Designing a Minibinder Against MobC

The surface this binder covers on MobC, a bacterial plasmid mobilization relaxosome protein, is a long, largely nonpolar stretch of helices with a connecting loop at one end. The binder has 66 residues and lays two helices along it.

Target sequence: MENRKRNIQIRFWVTQNERDLIRRKMYMAKTNNMGAYLRKMAIDGIIANIDMTYQKEIFQEMHKIGVNVNQLAKVANTTGAATPDDIAEVKVMLDNLWKILKRDATQWLKEQ

Starting binder: MSKEEKKREKALEIFEKFSGKVDELEKRLNSIIENDGSIEARQEVIEELKDAFEDFVSNYEELLNQ

Predicted starting complex, target first:
């Protein structure tokens, strides 16, 4: 009576080992609906995984900057020898962070 | 704009504020050195850099919690 709501088919090939691994994952998730399982993992899993990686890269770059700035503070307090070249190094690290911040998680995946 | 796009734009604004402060501090340090400024003046610039970085991190973390 109702029209089929899902009317686009996606097809792909897997190896025997891959199929067995998918089935095992489905068993652990207590589901027999492969279509629902694969749709959920492809949509929610990819987005969540990309977002965590994106944030991790941002904080890694921020940590590098923090280490550098703390070292500059130690040198300045010990010798007073802070130079503009020291700040320029921080600016290089900021350029790296800028490139990451401008990307969204989806675009980051495409560039891998 | 999506919620994710709005957060990214705010993150870029927070970054640009810090980046602008770094540019200012670099110029200030150059001026201090060119005018034979004191060691304390140079130390103050680096402490401002450290403070500005800490503010940047704090503002970014606050944005993620919204």
């Amino acid at each position: 009576m109702e029209n089929r709501k899902r009317n686009i088919q996606i097809r792909f090939w897997v190896t025997q080992n891959e199929r067995d691994l998918i089935r095992r994952k489905m068993y652990m998730a207590k589901t027999n609906n492969m279509g629902a399982y694969l749709r959920k993992m492809a949509i929610d899993g990819i987005i969540a995984n990309i977002d965590m990686t994106y944030q991790k890269e941002i904080f890694q770059e921020m940590h590098k900057i923090g280490v550098n700035v703390n070292q500059l503070a130690k040198v300045a307090n010990t010798t007073g020898a802070a130079t503009p070249d020291d700040i320029a190094e921080v600016k290089v690290m900021l350029d790296n962070l800028w490139k990451i911040l401008k990307r969204d998680a989806t675009q980051w995946l495409k560039e891998q | 704009m999506s919620k994710e796009e709005k957060k990214r734009e705010k993150a870029l604004e927070i970054f640009e504020k810090f980046s602008g402060k770094v540019d200012e501090l670099e110029k200030r340090l150059n001026s201090i050195i060119e005018n034979d400024g004191s060691i304390e003046a140079r130390q103050e610039v680096i402490e401002e850099l450290k403070d500005a970085f800490e503010d940047f991190v704090s503002n970014y973390e606050e944005l993620l919690n919204q």

All structures and outcomes here come from computation, not experiment. Each variant mutates the incumbent, the best binder so far, and is compared with it.

1. What are Gln43 to Arg and Glu47 to Met likely to do to binding? Prediction: Likely enhance it. On the binder's second helix, Gln43 hydrogen-bonds to the backbone of target Ala76. The longer arginine still rests on Ala76 but bonds to target Asn77 instead. Position 47 only grazes the target before and after. Neither mutation is tested alone, and both pass into the new incumbent.

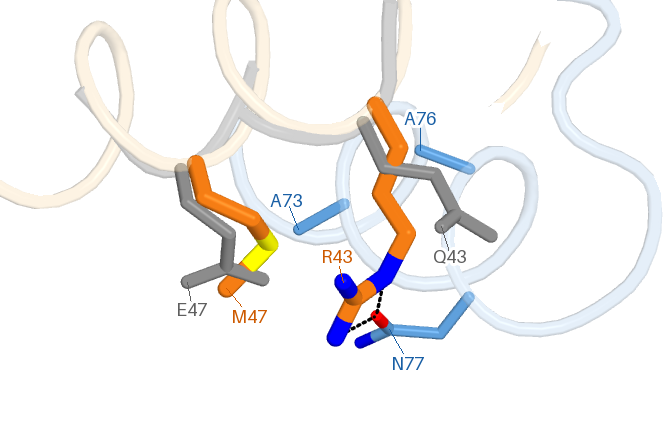
Gln43 to Arg and Glu47 to Met near target Ala73, Ala76 and Asn77, with old side chains gray, new ones orange and target residues blue. The close-ups each come from a single predicted structure, whose polar contacts are dashed; the discussion ignores those that don't recur across predictions.

2. With Leu12 to Phe, Asp23 to Trp, Arg43 to Tyr and Tyr60 to Leu, is binding stronger or weaker? Prediction: Much weaker. The variant cannot be placed reliably, so its contacts are unknown. In the incumbent, which stays, Leu12 nestles against target Trp98 and Leu101, while Tyr60 hydrogen-bonds to target Gln55 and covers a nonpolar patch around Phe59. Disturbing both sites may be too much.

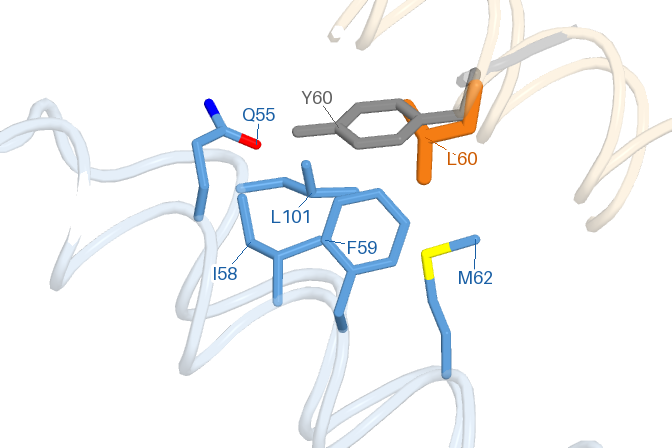
Tyr60 to Leu, laid onto the earlier pose, with target Gln55, Ile58, Phe59, Met62 and Leu101.

3. Does a variant with Arg8 to Tyr, Phe15 to Leu, Asp23 to Glu and Arg43 to Glu lose affinity? Prediction: Yes, a great deal. Position 8 gives up its hydrogen bond to the backbone of target Lys102, and the smaller Leu15 misses target Leu94 and Leu101. The salt bridge from position 23 to target Lys91 and the bond from 43 to target Asn77 also go. No single loss can be blamed, and the incumbent stands.

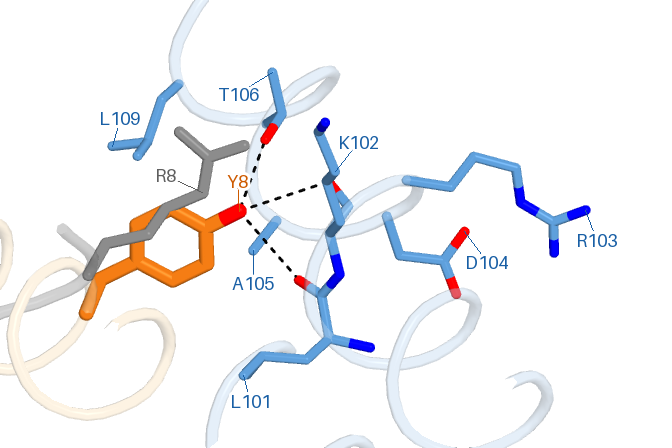
Arg8 to Tyr beside target Leu101, Lys102 and Ala105.

4. Is binding impaired by Leu29 to Val and Asn30 to Val? Prediction: Yes, impaired. Late in the first helix, the valines keep the same target partners, Thr83, Pro84 and Ile87, though binder Ile39 leaves target Gly80. Valine branches close to the backbone and suits helices poorly, which might explain the cost. Neither is kept.

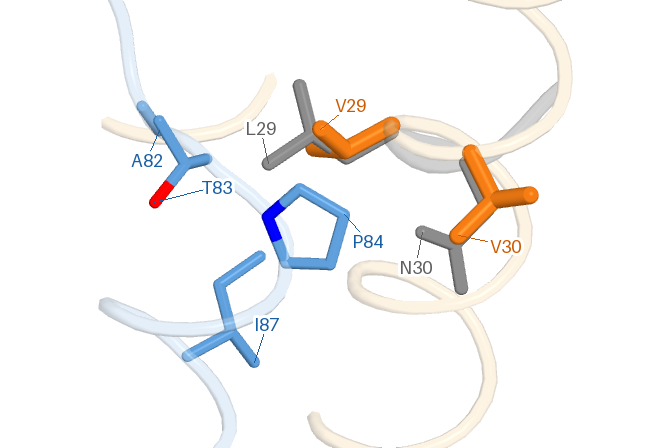
Leu29 to Val and Asn30 to Val near target Thr83, Pro84 and Ile87.

5. Would Glu4 to Ala, Glu16 to Lys, Leu29 to Ser and Asn30 to Arg make binding worse or better? Prediction: Better. Arg30 keeps asparagine's contact with target Pro84 and adds a salt bridge to target Asp85, while Ser29 retains only Pro84 of leucine's partners. Position 16 still lies on target Trp98, and position 4 has no lasting contact either way. The shift toward positive charge may help, but the credit cannot be divided. All four mutations join the incumbent.

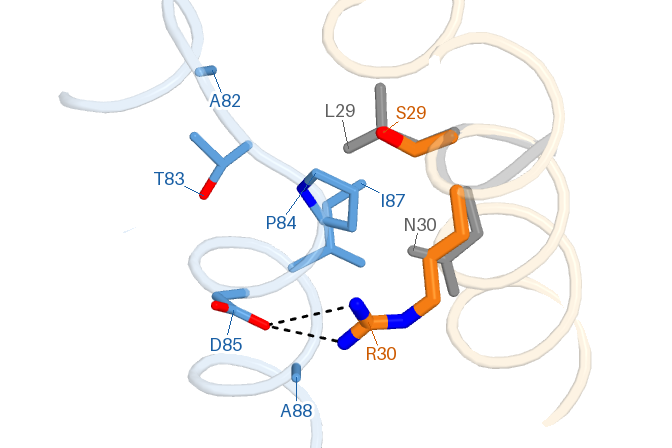
Leu29 to Ser and Asn30 to Arg near target Pro84, Asp85 and Ile87.

6. What are Glu26 to Lys and Ile39 to Val likely to do to binding? Prediction: Likely diminish it. Glu26, on the first helix, pairs with target Lys91, which a lysine would be expected to repel. The binder adopts a different pose, with Lys26 bridging to target Asp95 and position 39 moving from target Gly80 to Ala81. Charge reversal is a plausible cause, though not isolated. The incumbent stays.

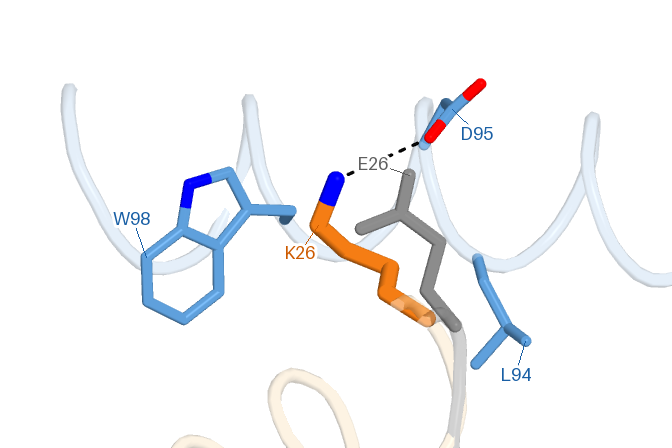
Glu26 to Lys, with the old binder laid onto the new pose, near target Leu94, Asp95 and Trp98.

7. Which word fits binding after Arg8 to Glu, Leu12 to Ala, Glu26 to Leu and Phe53 to Ile: stronger or weaker? Prediction: Weaker, by far. No trustworthy pose emerges, so only the old contacts offer clues. Leucine cannot replace Glu26's salt bridge to target Lys91, and smaller side chains at 12 and 53 would presumably cover less of target Trp98 and Ile65. The variant is dropped.

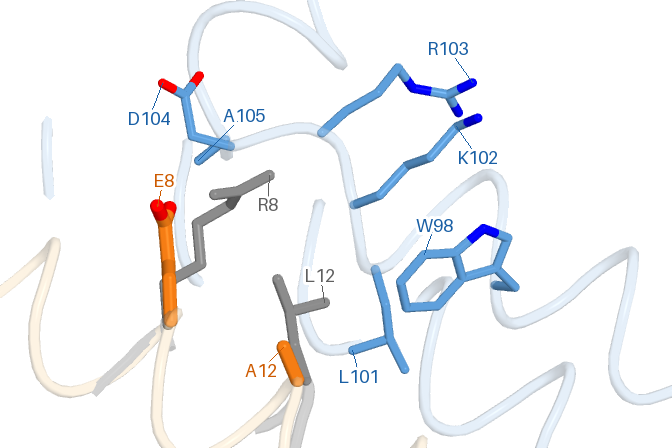
Arg8 to Glu and Leu12 to Ala, laid onto the earlier pose, with target Trp98, Leu101, Lys102 and Asp104.

8. Is affinity lost with Arg8 to Glu, Asp23 to His, Phe53 to Trp and Tyr60 to Phe? Prediction: Yes, it is. Without tyrosine's hydroxyl, Phe60 cannot hydrogen-bond to target Gln55, and it also leaves target Ile58 and Phe59. Positions 8 and 23 lose their polar links to target Lys102 and Lys91. The larger Trp53 adds target Met62 and Val69, apparently too little to compensate. The incumbent holds.

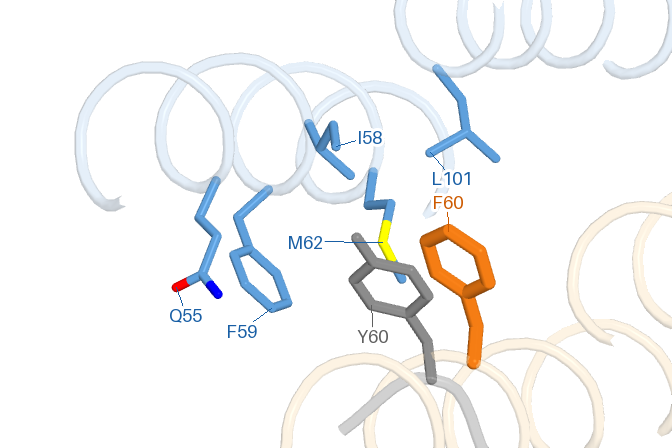
Tyr60 to Phe among target Gln55, Ile58, Phe59, Met62 and Leu101.

9. Is binding impaired by Ile46 to Tyr and Leu64 to Ala? Prediction: No, it's preserved. Tyr46 keeps most of isoleucine's contacts and adds hydrogen bonds to the target's loop backbone at Ala82 and Thr83. At the far end of the second helix, Ala64 hardly reaches target Gln55 and Phe59, where leucine rests. Gain and loss may cancel, and the incumbent is unchanged.

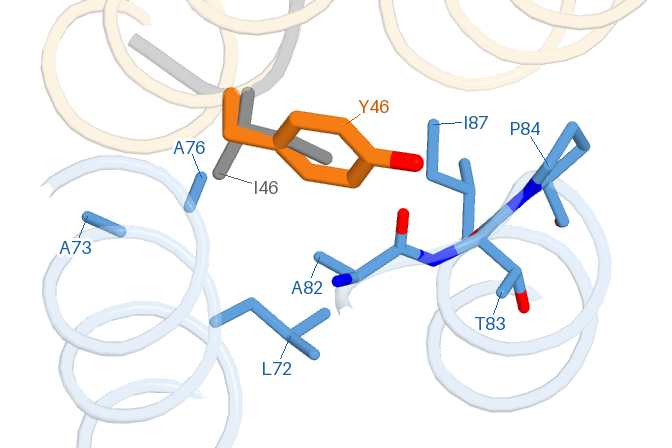
Ile46 to Tyr near target Leu72, Ala76, Ala82, Thr83 and Ile87.

10. Hypothetically, would Asp23 to Val make binding worse or better? Prediction: Neither. This first-helix position trades a salt bridge with target Lys91 for simple packing against it. Because the mutation comes alone, it suggests that this bridge is dispensable, perhaps because binder Glu26 also pairs with that lysine. The incumbent keeps Asp23.

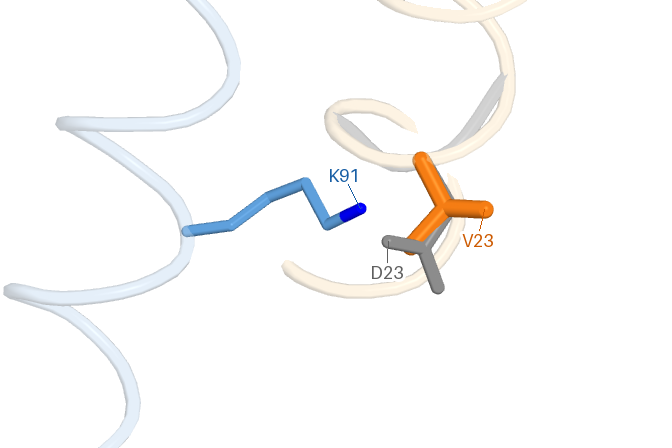
Asp23 to Val beside target Lys91.

11. What are Lys16 to Glu and Ser29 to Asp likely to do to binding? Prediction: Likely diminish it. Position 16 remains on target Trp98, but position 29 shifts from target Pro84 to Ile87, and binder Arg30 loses both Pro84 and its bridge to target Asp85. Added negative charge may be unwelcome near that aspartate, although either mutation could be responsible. Both are discarded.

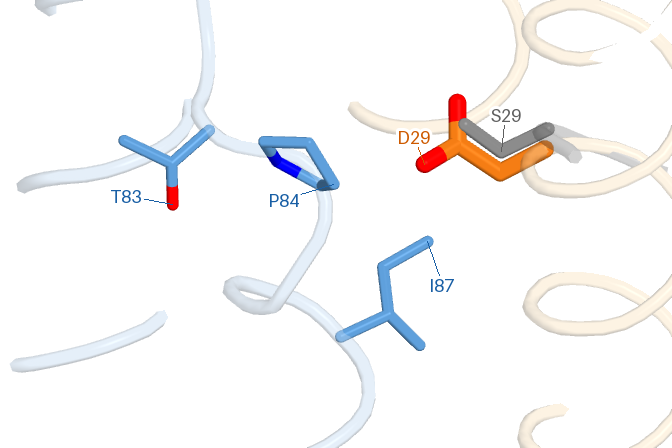
Ser29 to Asp near target Thr83, Pro84 and Ile87.

12. With Leu12 to Trp and Lys50 to Phe, is binding stronger or weaker? Prediction: Neither; about equal. The rings meet the same target residues as their predecessors: Trp98, Leu101 and Lys102 for position 12, and Val69 for position 50. Binder Arg8 loses its hydrogen bond to target Lys102. The extra bulk seems tolerated but finds no new partners, and the incumbent stays.

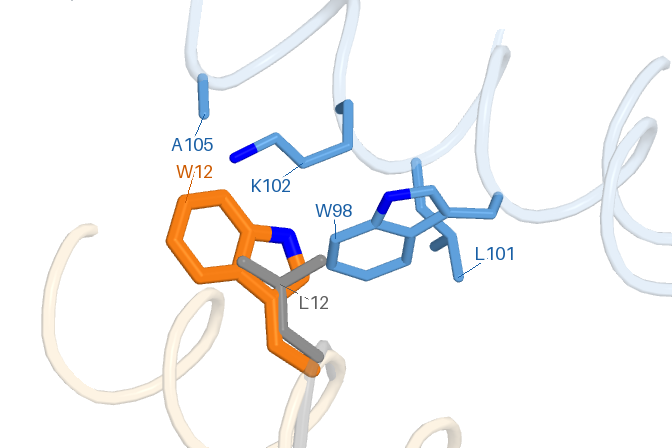
Leu12 to Trp with target Trp98, Leu101, Lys102 and Ala105.

13. Does the Lys7 to Leu variant lose affinity? Prediction: No, it gains affinity. Near the start of the first helix, Lys7 has no stable partner, whereas leucine settles against target Trp108. Binder Lys3 and Ala4 also reach target Leu109, and Ala4 meets target Ala105. This mutation alone earns the credit, probably because a nonpolar side chain suits the tryptophan ring and extends the interface. Leu7 joins the incumbent.

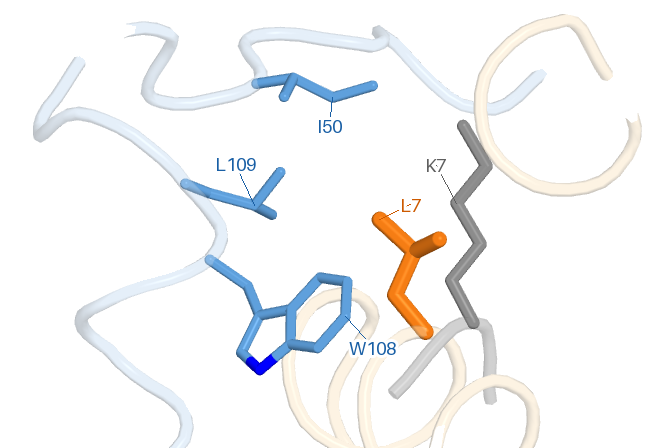
Lys7 to Leu, with the old binder laid onto the new pose, near target Ile50, Trp108 and Leu109.

14. Is binding impaired by Arg8 to Lys, Phe15 to Leu, Arg30 to Lys and Arg42 to Lys? Prediction: No, it's preserved. Lys8 keeps arginine's hydrogen bonds to the backbone of target Lys102 and Arg103, and position 42 remains peripheral. Leu15 loses target Leu94 and Lys30 loses the bridge to target Asp85, so neither contact appears essential here. The incumbent stands.

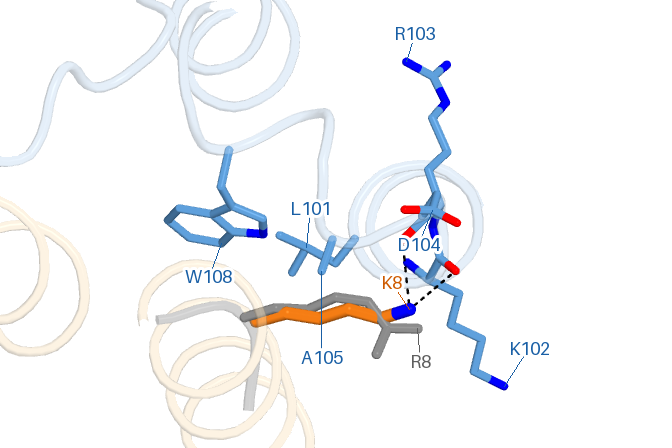
Arg8 to Lys near target Lys102, Arg103, Ala105 and Trp108.

15. Would Arg43 to Ile make binding worse or better? Prediction: Neither better nor worse. In this incumbent, Arg43 hydrogen-bonds to the backbone of target Ala76. Isoleucine forgoes that bond and lies against target Ala76 and Gly80, suggesting that nonpolar contact serves equally well beside these small residues. Arg43 is retained.

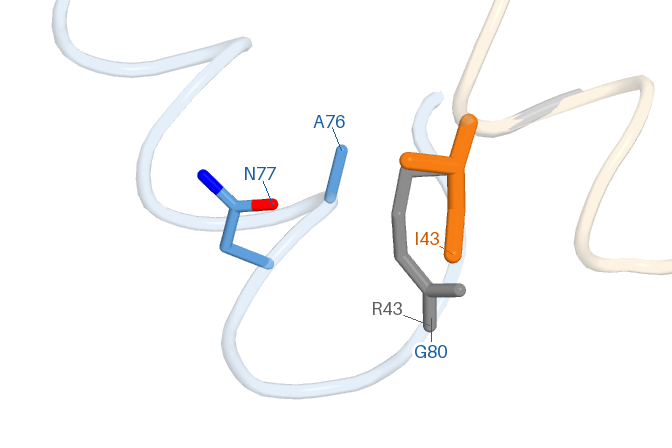
Arg43 to Ile beside target Ala76, Asn77 and Gly80.

16. What are Ala11 to Val and Leu64 to Met likely to do to binding? Prediction: Likely diminish it. Val11 keeps alanine's contact with target Trp108 and adds target Leu101, but Met64 surrenders leucine's seat on target Ile50, Gln55 and Phe59. Binder Tyr60 and Glu61 also lose target Trp108 and Phe59, respectively. Crowding at 11 or a poorer fit at 64 could loosen this end. Neither mutation is kept.

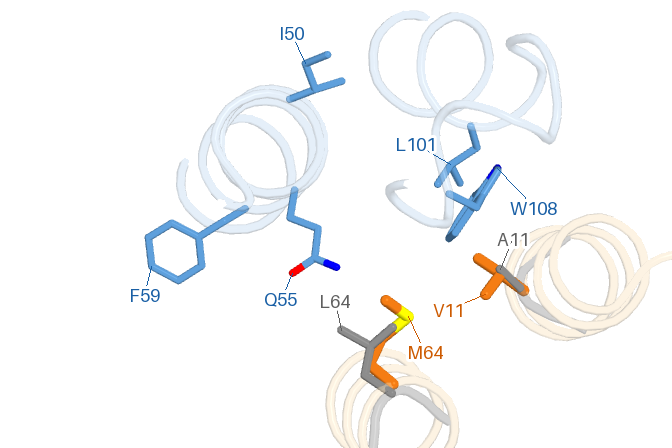
Leu64 to Met and Ala11 to Val with target Ile50, Gln55, Phe59, Leu101 and Trp108.

17. Which word fits binding after Asp23 to Thr and Arg43 to Lys: stronger or weaker? Prediction: Neither; about equal. Thr23 merely brushes target Lys91, and Lys43 touches target Ala76 without arginine's hydrogen bond. This agrees with the single mutations at both positions, where these polar links also seem optional. The incumbent remains.

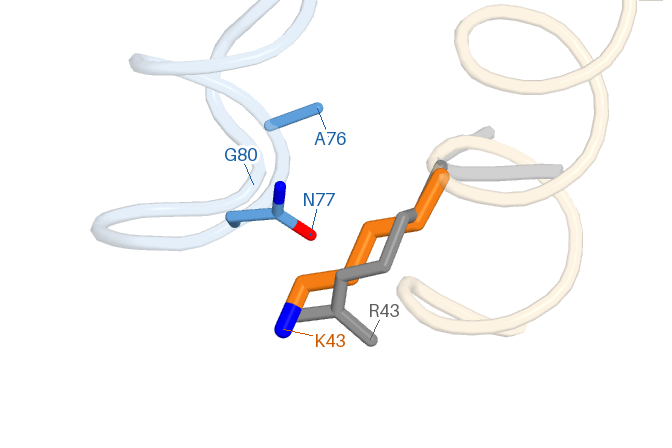
Arg43 to Lys beside target Ala76, Asn77 and Gly80.

The best design overall is variant 13, predicted to bind far better than the start. It carries Glu4 to Ala, Lys7 to Leu, Glu16 to Lys, Leu29 to Ser, Asn30 to Arg, Gln43 to Arg and Glu47 to Met.

Final binder: MSKAEKLREKALEIFKKFSGKVDELEKRSRSIIENDGSIEARREVIMELKDAFEDFVSNYEELLNQ

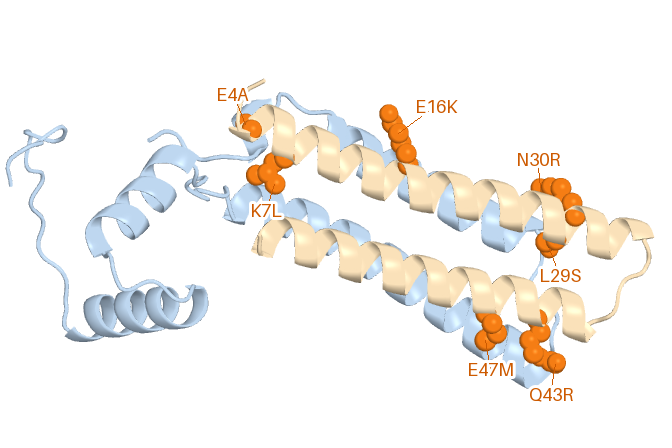
The final complex, with the target pale blue, the binder pale orange and side chains that differ from the start as orange spheres.

Against MobC, the predictions favor a long nonpolar face. Binder Leu12, Phe15, Phe18 and Val22 cover the target helix around Leu94, Trp98 and Leu101, while binder Ile46, Phe53, Phe56, Tyr60 and Leu64 follow the target from Ala76 back to Gln55. The clearest single gain extends this face with leucine at binder position 7, against target Trp108.

Among polar binder residues, the predictions favor arginine or lysine at 8 for the target backbone near Lys102, glutamate at 26 for target Lys91, and tyrosine at 60 for target Gln55. They also favor serine at 29 with a basic residue at 30, although all these preferences come from combined mutations. Binder positions 23 and 43 accept several kinds of side chain. The changes to avoid, again judging from combinations, are acidic residues at binder positions 8 or 29, a positive charge at 26, paired valines at 29 and 30, valine at 11 with methionine at 64, and trimming several large contact residues at once.